# Tuning a minibinder against a C15orf40-like protein

The target was the UPF0235 protein C15orf40-like protein from Artiodactyla, possibly a single domain of it: MLQFGDRCPVAVDPKGCVTIAIHATPGSKQNAVTDLTIEAVSVAIVAPRLEEEAELHLYLSKILELRKSGVVLDKGGRSCEKVVKLLASTTPEEILEKLKNKS

The starting design was a helical minibinder of 91 residues: SEEEEEEKLSKYYRGQVIAYFLFLIIIILKEYGDDEELEKMLNGERKKFKKKLKKIKILNEKDVKKEKKKAKKILKKAIKKYEKRKKKKNQ

Structure prediction before any mutation:
């Protein structure tokens, strides 16, 4: 039986910026978007834990087709649960489409 | 002005609801193995829903919850319709 929650990992903040809840896993064989769940977009990153944040930032900039300066890690730091804020003019629907296509 | 702030918040809320609708479609298609017929049906419903939602000038937080409930009902109904069609074809 398919049940629906009310949450979505891609949203907007009150200032109109798109936000993405990320679950990052370091030490993978390749960078990939591995799942889209109600809690987060799961992302596998080739870099070890200490280098994960920088690699995640580069990877997201690439797949979302945004400048590095337009992708900000807003919360999470070294934790697996991160929030990314996008400063570019975009919509949560457009971002979700790009993440789906890379999944 | 108050009206300008309400319109700004409404765009923000509308964007959230539209993204939520698409996210639900992604979840459904994962369950049903990316079936082409179902995907066509669900994206047709997304197009209709977006058009209706864009006509609403003012949305508040209460309206977002209401629109998400509508989205769930729309997609559940589409799934039932698809399942009935699939059952008839297999008879």
């Amino acid at each position: 039986m398919l049940q629906f929650g009310d949450r979505c990992p891609v949203a907007v903040d009150p200032k109109g910026c798109v936000t993405i809840a990320i679950h990052a896993t370091p030490g993978s064989k390749q960078n990939a978007v591995t799942d889209l769940t109600i809690e987060a977009v799961s992302v596998a990153i080739v870099a070890p834990r200490l280098e994960e944040e920088a690699e995640l930032h580069l990877y997201l900039s690439k797949i979302l087709e945004l400048r590095k300066s337009g992708v900000v890690l807003d919360k999470g730091g070294r934790s697996c649960e991160k929030v990314v804020k996008l400063l570019a003019s975009t919509t949560p629907e457009e971002i979700l489409e790009k993440l789906k296509n890379k999944s | 002005s108050e009206e300008e702030e309400e319109e700004k918040l409404s765009k923000y809320y509308r964007g959230q609801v539209i993204a939520y609708f698409l996210f639900l479609i992604i979840i459904i298609l994962k369950e049903y193995g990316d079936d082409e017929e179902l995907e066509k049906m669900l994206n047709g419903e997304r197009k209709k829903f977006k058009k209706k939602l864009k006509k609403i000038k003012i949305l508040n937080e209460k309206d977002v919850k209401k629109e998400k409930k509508k989205a769930k009902k729309i997609l559940k109904k589409a799934i039932k319709k698809y399942e009935k069609r699939k059952k008839k074809k297999n008879q």

The target site combined an N-terminal loop around Phe4 and Pro9, strands carrying Val12 and Leu36, and a helix presenting nonpolar Pro92 and Leu96 beside acidic Glu93 and Glu97.

All structures and binding outcomes here were computed, not measured. Each mutant was built from and compared with the best design so far, called the template. Below, residues belong to the binder unless labelled as the target's.

## 1. Isoleucine 18 to leucine, leucine 59 to phenylalanine

This mutant was predicted to grip the target about as tightly as the template, which was kept. Leu18 rested against target Glu93 as its isomer had, and loop position 59 made no lasting target contact with either side chain.

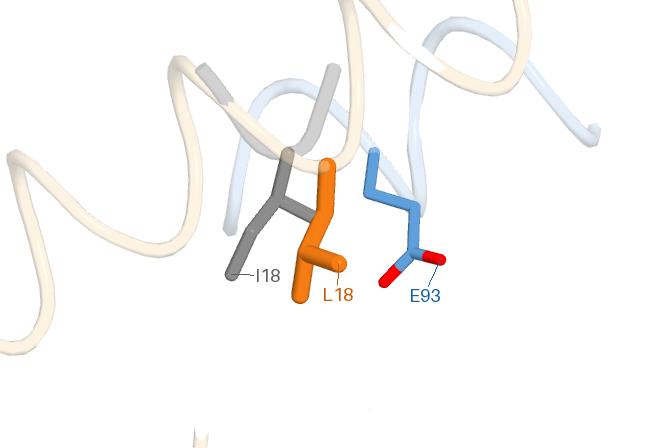
Isoleucine 18 to leucine beside target Glu93, with the old side chain gray, the new one orange and target residues blue. Each close-up shows one of several predicted models, with close polar atoms joined by dashes; the text counts only contacts that most of the models share.

## 2. Tyrosine 12 to tryptophan, lysine 76 to arginine

The mutant was expected to associate about as readily as the template and was set aside. The larger Trp12 kept target Val12 and reached target Gly16 without evident benefit, while Arg76 preserved both the positive charge and the contact with target Phe4.

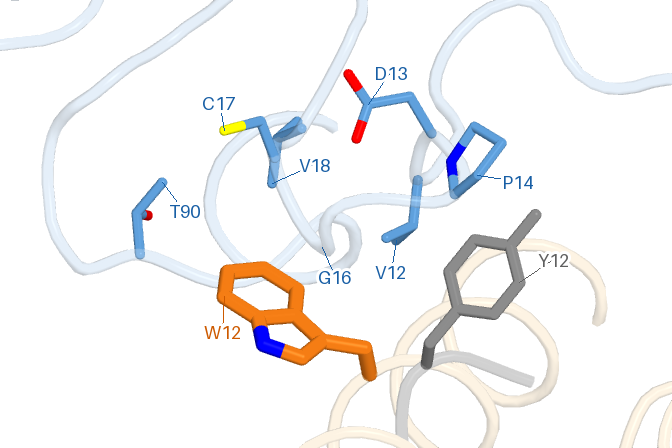
Tyrosine 12 to tryptophan near target Val12, Pro14 and Gly16.

## 3. Tyrosine 12 to tryptophan, leucine 22 to phenylalanine

These substitutions made for an essentially unchanged binder in the prediction, so the template stayed. Trp12 added target Lys15 and Gly16, and Phe22 added target Lys100. Losses may have offset this: Gln16 gave up its hydrogen bond to the target's Val12 backbone, and Ile26 left target Leu96.

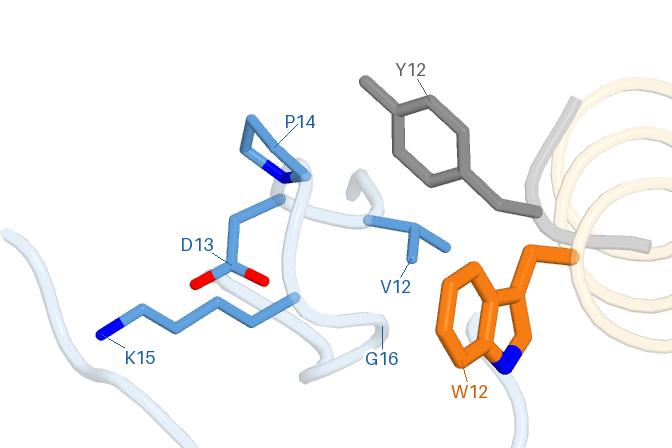
Tyrosine 12 to tryptophan near target Val12, Lys15 and Gly16.

## 4. Leucine 22 to methionine, lysine 76 to glutamine

With this pair applied, predicted binding was reduced, and neither was kept. Met22 added target Glu93 and Gln76 added target Met1, but Phe23 lost target Leu36. Methionine's flexibility or the removal of a positive charge may have outweighed the new contacts.

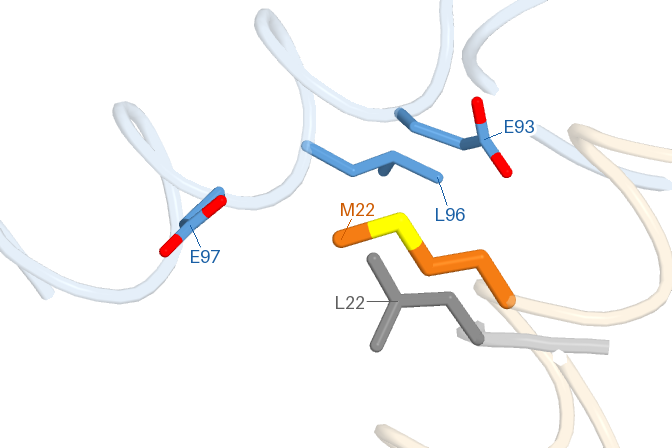
Leucine 22 to methionine beside target Glu93, Leu96 and Glu97.

## 5. Phenylalanine 23 to alanine, lysine 50 to phenylalanine

The template remained by far the better predicted binder. The mutant could not be placed reliably, leaving only the old contacts as evidence. Phe23 had nestled among target Cys8, Pro9, Leu36, Thr37, Ile38 and Leu96, and Lys50 had formed a salt bridge with target Glu93. Emptying that pocket while removing the charge probably cost too much.

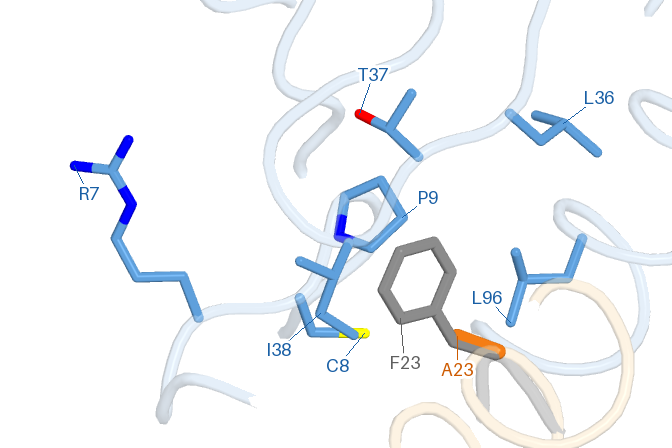
Phenylalanine 23 to alanine with target Cys8, Pro9, Ile38 and Leu96.

## 6. Isoleucine 28 to valine, lysine 50 to serine

Once these substitutions were made, the modelled grip loosened, and both were discarded. Val28 still touched target Leu2 and Phe4, whereas short, neutral Ser50 lost the salt bridge to target Glu93, the likelier cause.

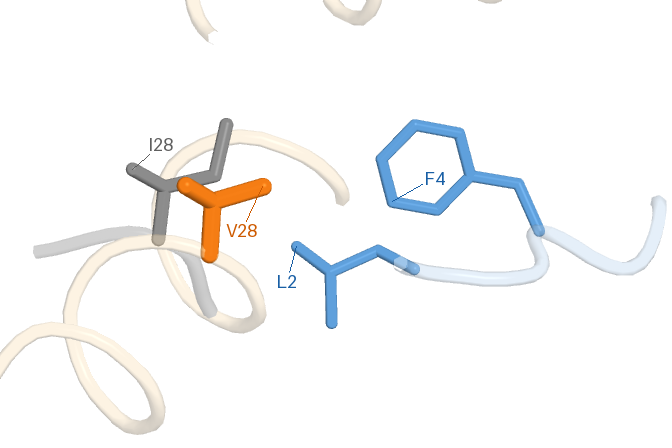
Isoleucine 28 to valine beside target Leu2 and Phe4.

## 7. Leucine 22 to glutamine, arginine 46 to methionine

This mutant was predicted to associate far less readily than the template and was dropped. Met46 surrendered arginine's salt bridges to target Glu93 and Glu97. Gln22 hydrogen-bonded to target Glu97 but brought a polar amide beside target Leu96, probably a poor exchange for leucine.

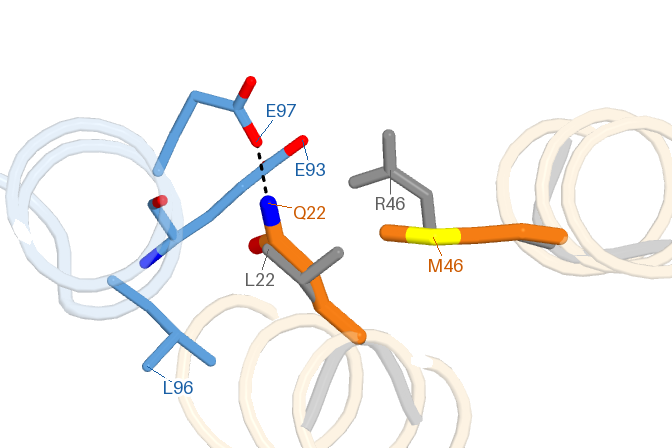
Leucine 22 to glutamine and arginine 46 to methionine near target Glu93, Leu96 and Glu97.

## 8. Glycine 15 to glutamine, alanine 19 to tyrosine

The pair made for a much worse predicted binder, with no dependable bound structure, and was rejected. Gly15 had grazed target Pro92 and Ala19 had sat against it, suggesting that the helices approached too closely to admit large side chains.

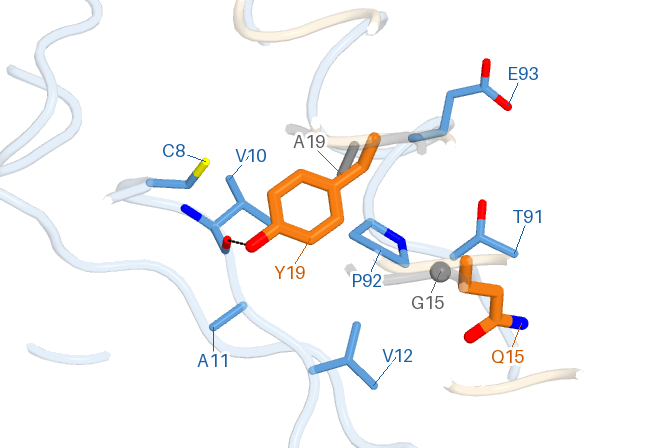
Glycine 15 to glutamine and alanine 19 to tyrosine around target Ala11, Pro92 and Glu93.

## 9. Leucine 53 to isoleucine, lysine 76 to arginine

With both applied, computed binding was roughly maintained, and the template stood. Position 53 had no stable target contact before or after, and Arg76 again took lysine's place against target Phe4.

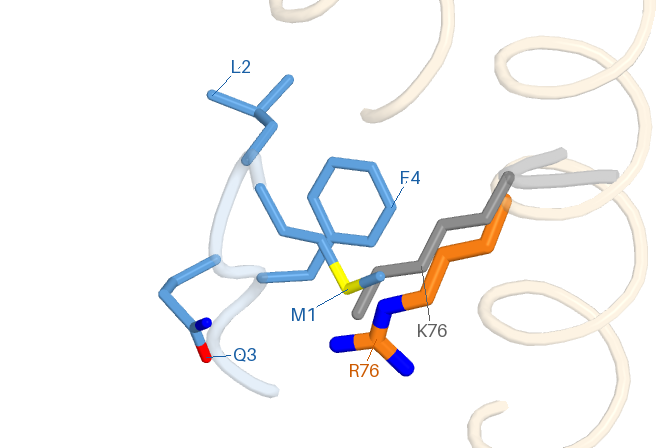
Lysine 76 to arginine beside target Met1 through Phe4.

## 10. Alanine 19 to proline, phenylalanine 23 to leucine

The mutant was predicted to outperform the template and replaced it. Compact Pro19 stayed against target Pro92. Leu23 held target Cys8, Pro9, Ile38 and Leu96 while releasing target Leu36 and Thr37.

Nearby, Tyr20 gained target Cys8, Leu22 target Glu93, and Ile27 target Thr37, although losses included Lys30's hydrogen bond to target Leu36. The smaller leucine may have let the helix settle differently, but neither substitution was tested alone.

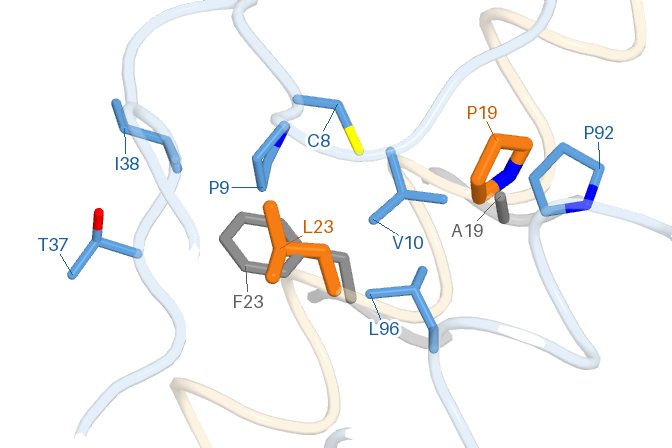
Alanine 19 to proline and phenylalanine 23 to leucine among target Pro9, Ile38, Pro92 and Leu96.

## 11. Tyrosine 20 to leucine, leucine 24 to glutamate

This mutant was expected to grip more loosely than the new template and was not kept. Lacking a hydroxyl, Leu20 lost the hydrogen bond to the target's Gly5 backbone. Glu24 still touched target Phe4, but a carboxylate probably suited that nonpolar ring less than leucine had.

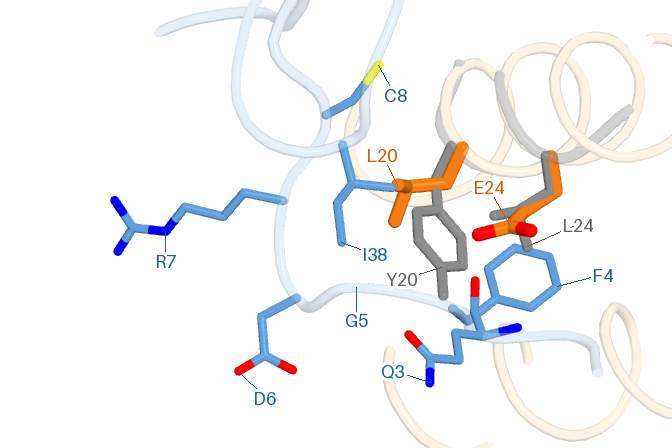
Tyrosine 20 to leucine and leucine 24 to glutamate near target Phe4, Gly5 and Cys8.

## 12. Proline 19 to leucine, leucine 22 to phenylalanine

Predicted association fell far below the template's, and the mutant, lacking a trustworthy pose, was discarded. Since Phe22 had been tolerated in mutant 3, crowding of Leu19 against target Pro92 seemed the likelier explanation.

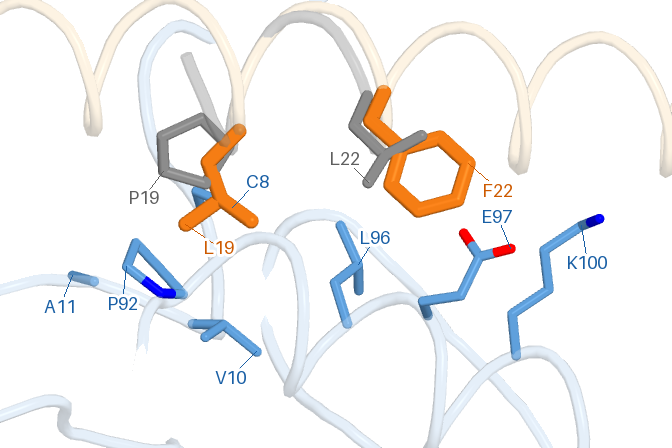
Proline 19 to leucine and leucine 22 to phenylalanine near target Pro92, Leu96 and Lys100.

## 13. Leucine 23 to valine, glutamate 39 to methionine

Together these made for a far worse computed binder and were dropped. Val23 kept target Pro9, Ile38 and Leu96 but lost target Cys8, perhaps being too short for the pocket. Met39 lost glutamate's glancing contact with target Lys100, and possibly some charge attraction.

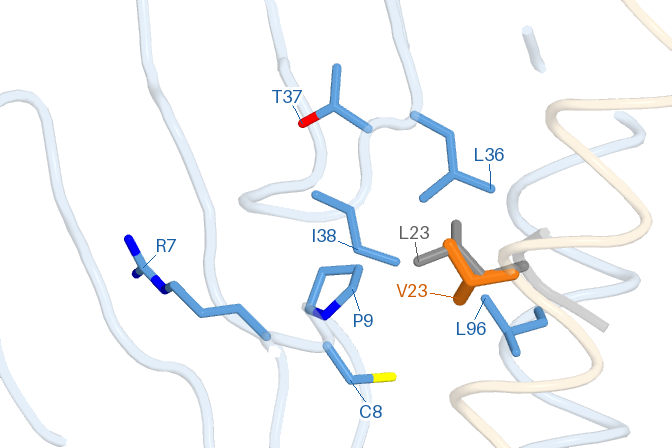
Leucine 23 to valine among target Cys8, Pro9, Ile38 and Leu96.

## 14. Tyrosine 12 to isoleucine, lysine 76 to arginine

With these applied, modelled binding was reduced, so the template stayed. Ile12 lost target Asp13, and Gln16 lost its hydrogen bond to target Val12. Arg76, tolerated earlier, bonded to the target's Leu2 backbone, leaving isoleucine the more plausible cause.

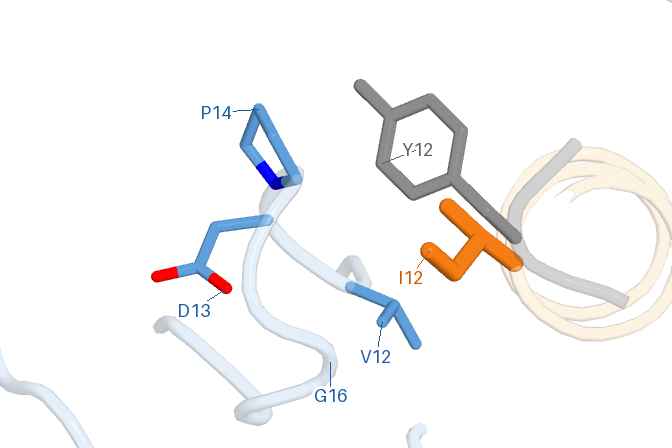
Tyrosine 12 to isoleucine beside target Val12, Asp13 and Pro14.

## 15. Tyrosine 12 to arginine, proline 19 to alanine

The template was outperformed in the prediction, and both substitutions were carried forward. Arg12 traded tyrosine's packing against target Val12, Asp13 and Pro14 for a hydrogen bond to the target's Gly16 backbone. The restored Ala19 touched target Pro92 and Leu96.

Tyr13 gained target Val12, Gln16 gained target Ala11, and Gly15 formed a main-chain hydrogen bond with target Glu93, though Leu23 left target Leu96. Arginine's reach and alanine's better fit to helical geometry may both have helped.

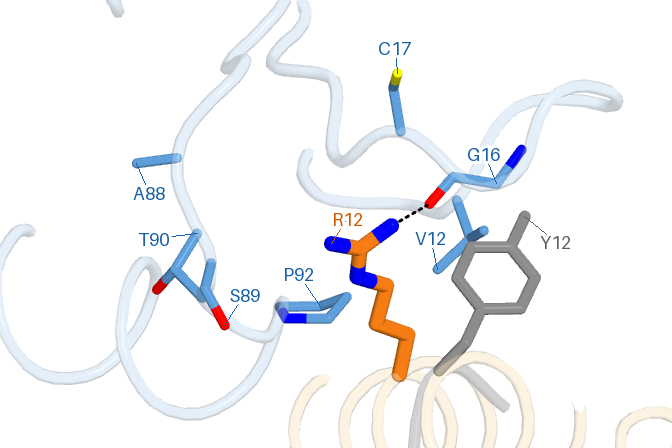
Tyrosine 12 to arginine near target Val12, Gly16 and Thr90, with the old binder laid onto the new pose.

## 16. Lysine 50 to arginine, lysine 76 to asparagine

Once these were made, the predicted grip was far looser than the template's, and neither was kept. Arg50 retained the salt bridge to target Glu93, while Asn76 left target Phe4 for target Met1 and the target's Leu2 backbone. That departure may have mattered, but the contacts did not explain so large a drop.

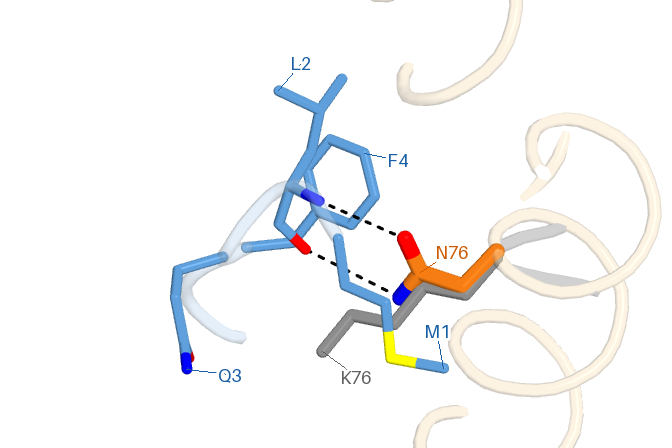
Lysine 76 to asparagine beside target Met1, Leu2 and Phe4.

## 17. Leucine 23 to phenylalanine, lysine 76 to asparagine

This mutant was expected to associate less readily than the template and was rejected. Phe23 lacked leucine's contact with target Leu36, Asn76 again left target Phe4, and the contacts recently gained by Tyr13, Gly15 and Gln16 vanished. Either substitution could have been responsible.

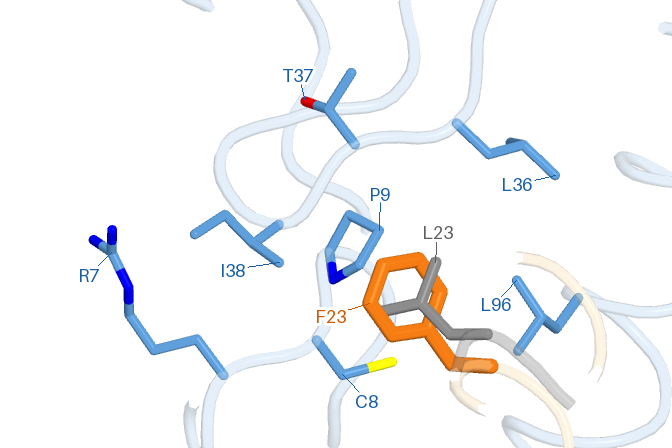
Leucine 23 to phenylalanine among target Cys8, Pro9, Leu36 and Ile38.

## The resulting design

Mutant 15 was the best overall, predicted to bind far better than the starting design. With position 19 back to alanine, its only net substitutions were tyrosine 12 to arginine and phenylalanine 23 to leucine.

Its sequence was: SEEEEEEKLSKRYRGQVIAYFLLLIIIILKEYGDDEELEKMLNGERKKFKKKLKKIKILNEKDVKKEKKKAKKILKKAIKKYEKRKKKKNQ

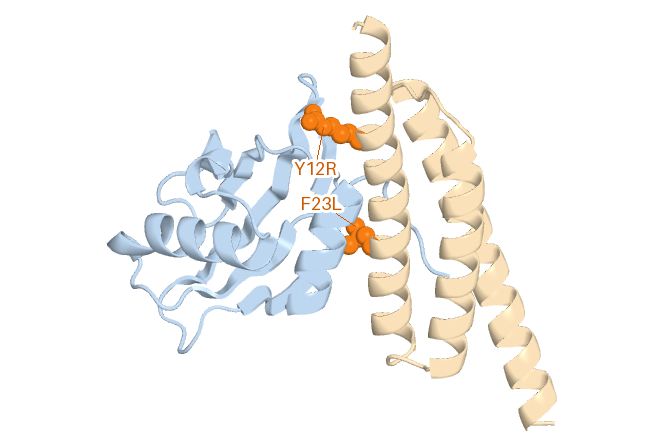
The final complex, with the target pale blue, the binder pale orange and the changed side chains, Arg12 and Leu23, as orange spheres.

## What this target wants from a binder

The predictions favored a nonpolar face on the first helix: Leu23 in the pocket around target Pro9 and Ile38, Leu22 against target Leu96, and Leu24 and Ile28 on target Phe4. Near target Pro92, they favored small residues at binder positions 15 and 19.

Around this core, the best model used Arg12, Gln16 and Tyr20 to hydrogen-bond to the target backbone. Positive Lys30, Arg46, Lys50 and Lys72 paired with target Asp35, Glu97, Glu93 and Asp6, respectively, and a long, positive side chain suited position 76.

Although paired substitutions left individual effects uncertain, the predictions argued against bulk at 15 and 19, alanine or valine at 23, polar replacements at 22 and 24, neutral amides at 76, and removing the charges that faced the target's acidic helix.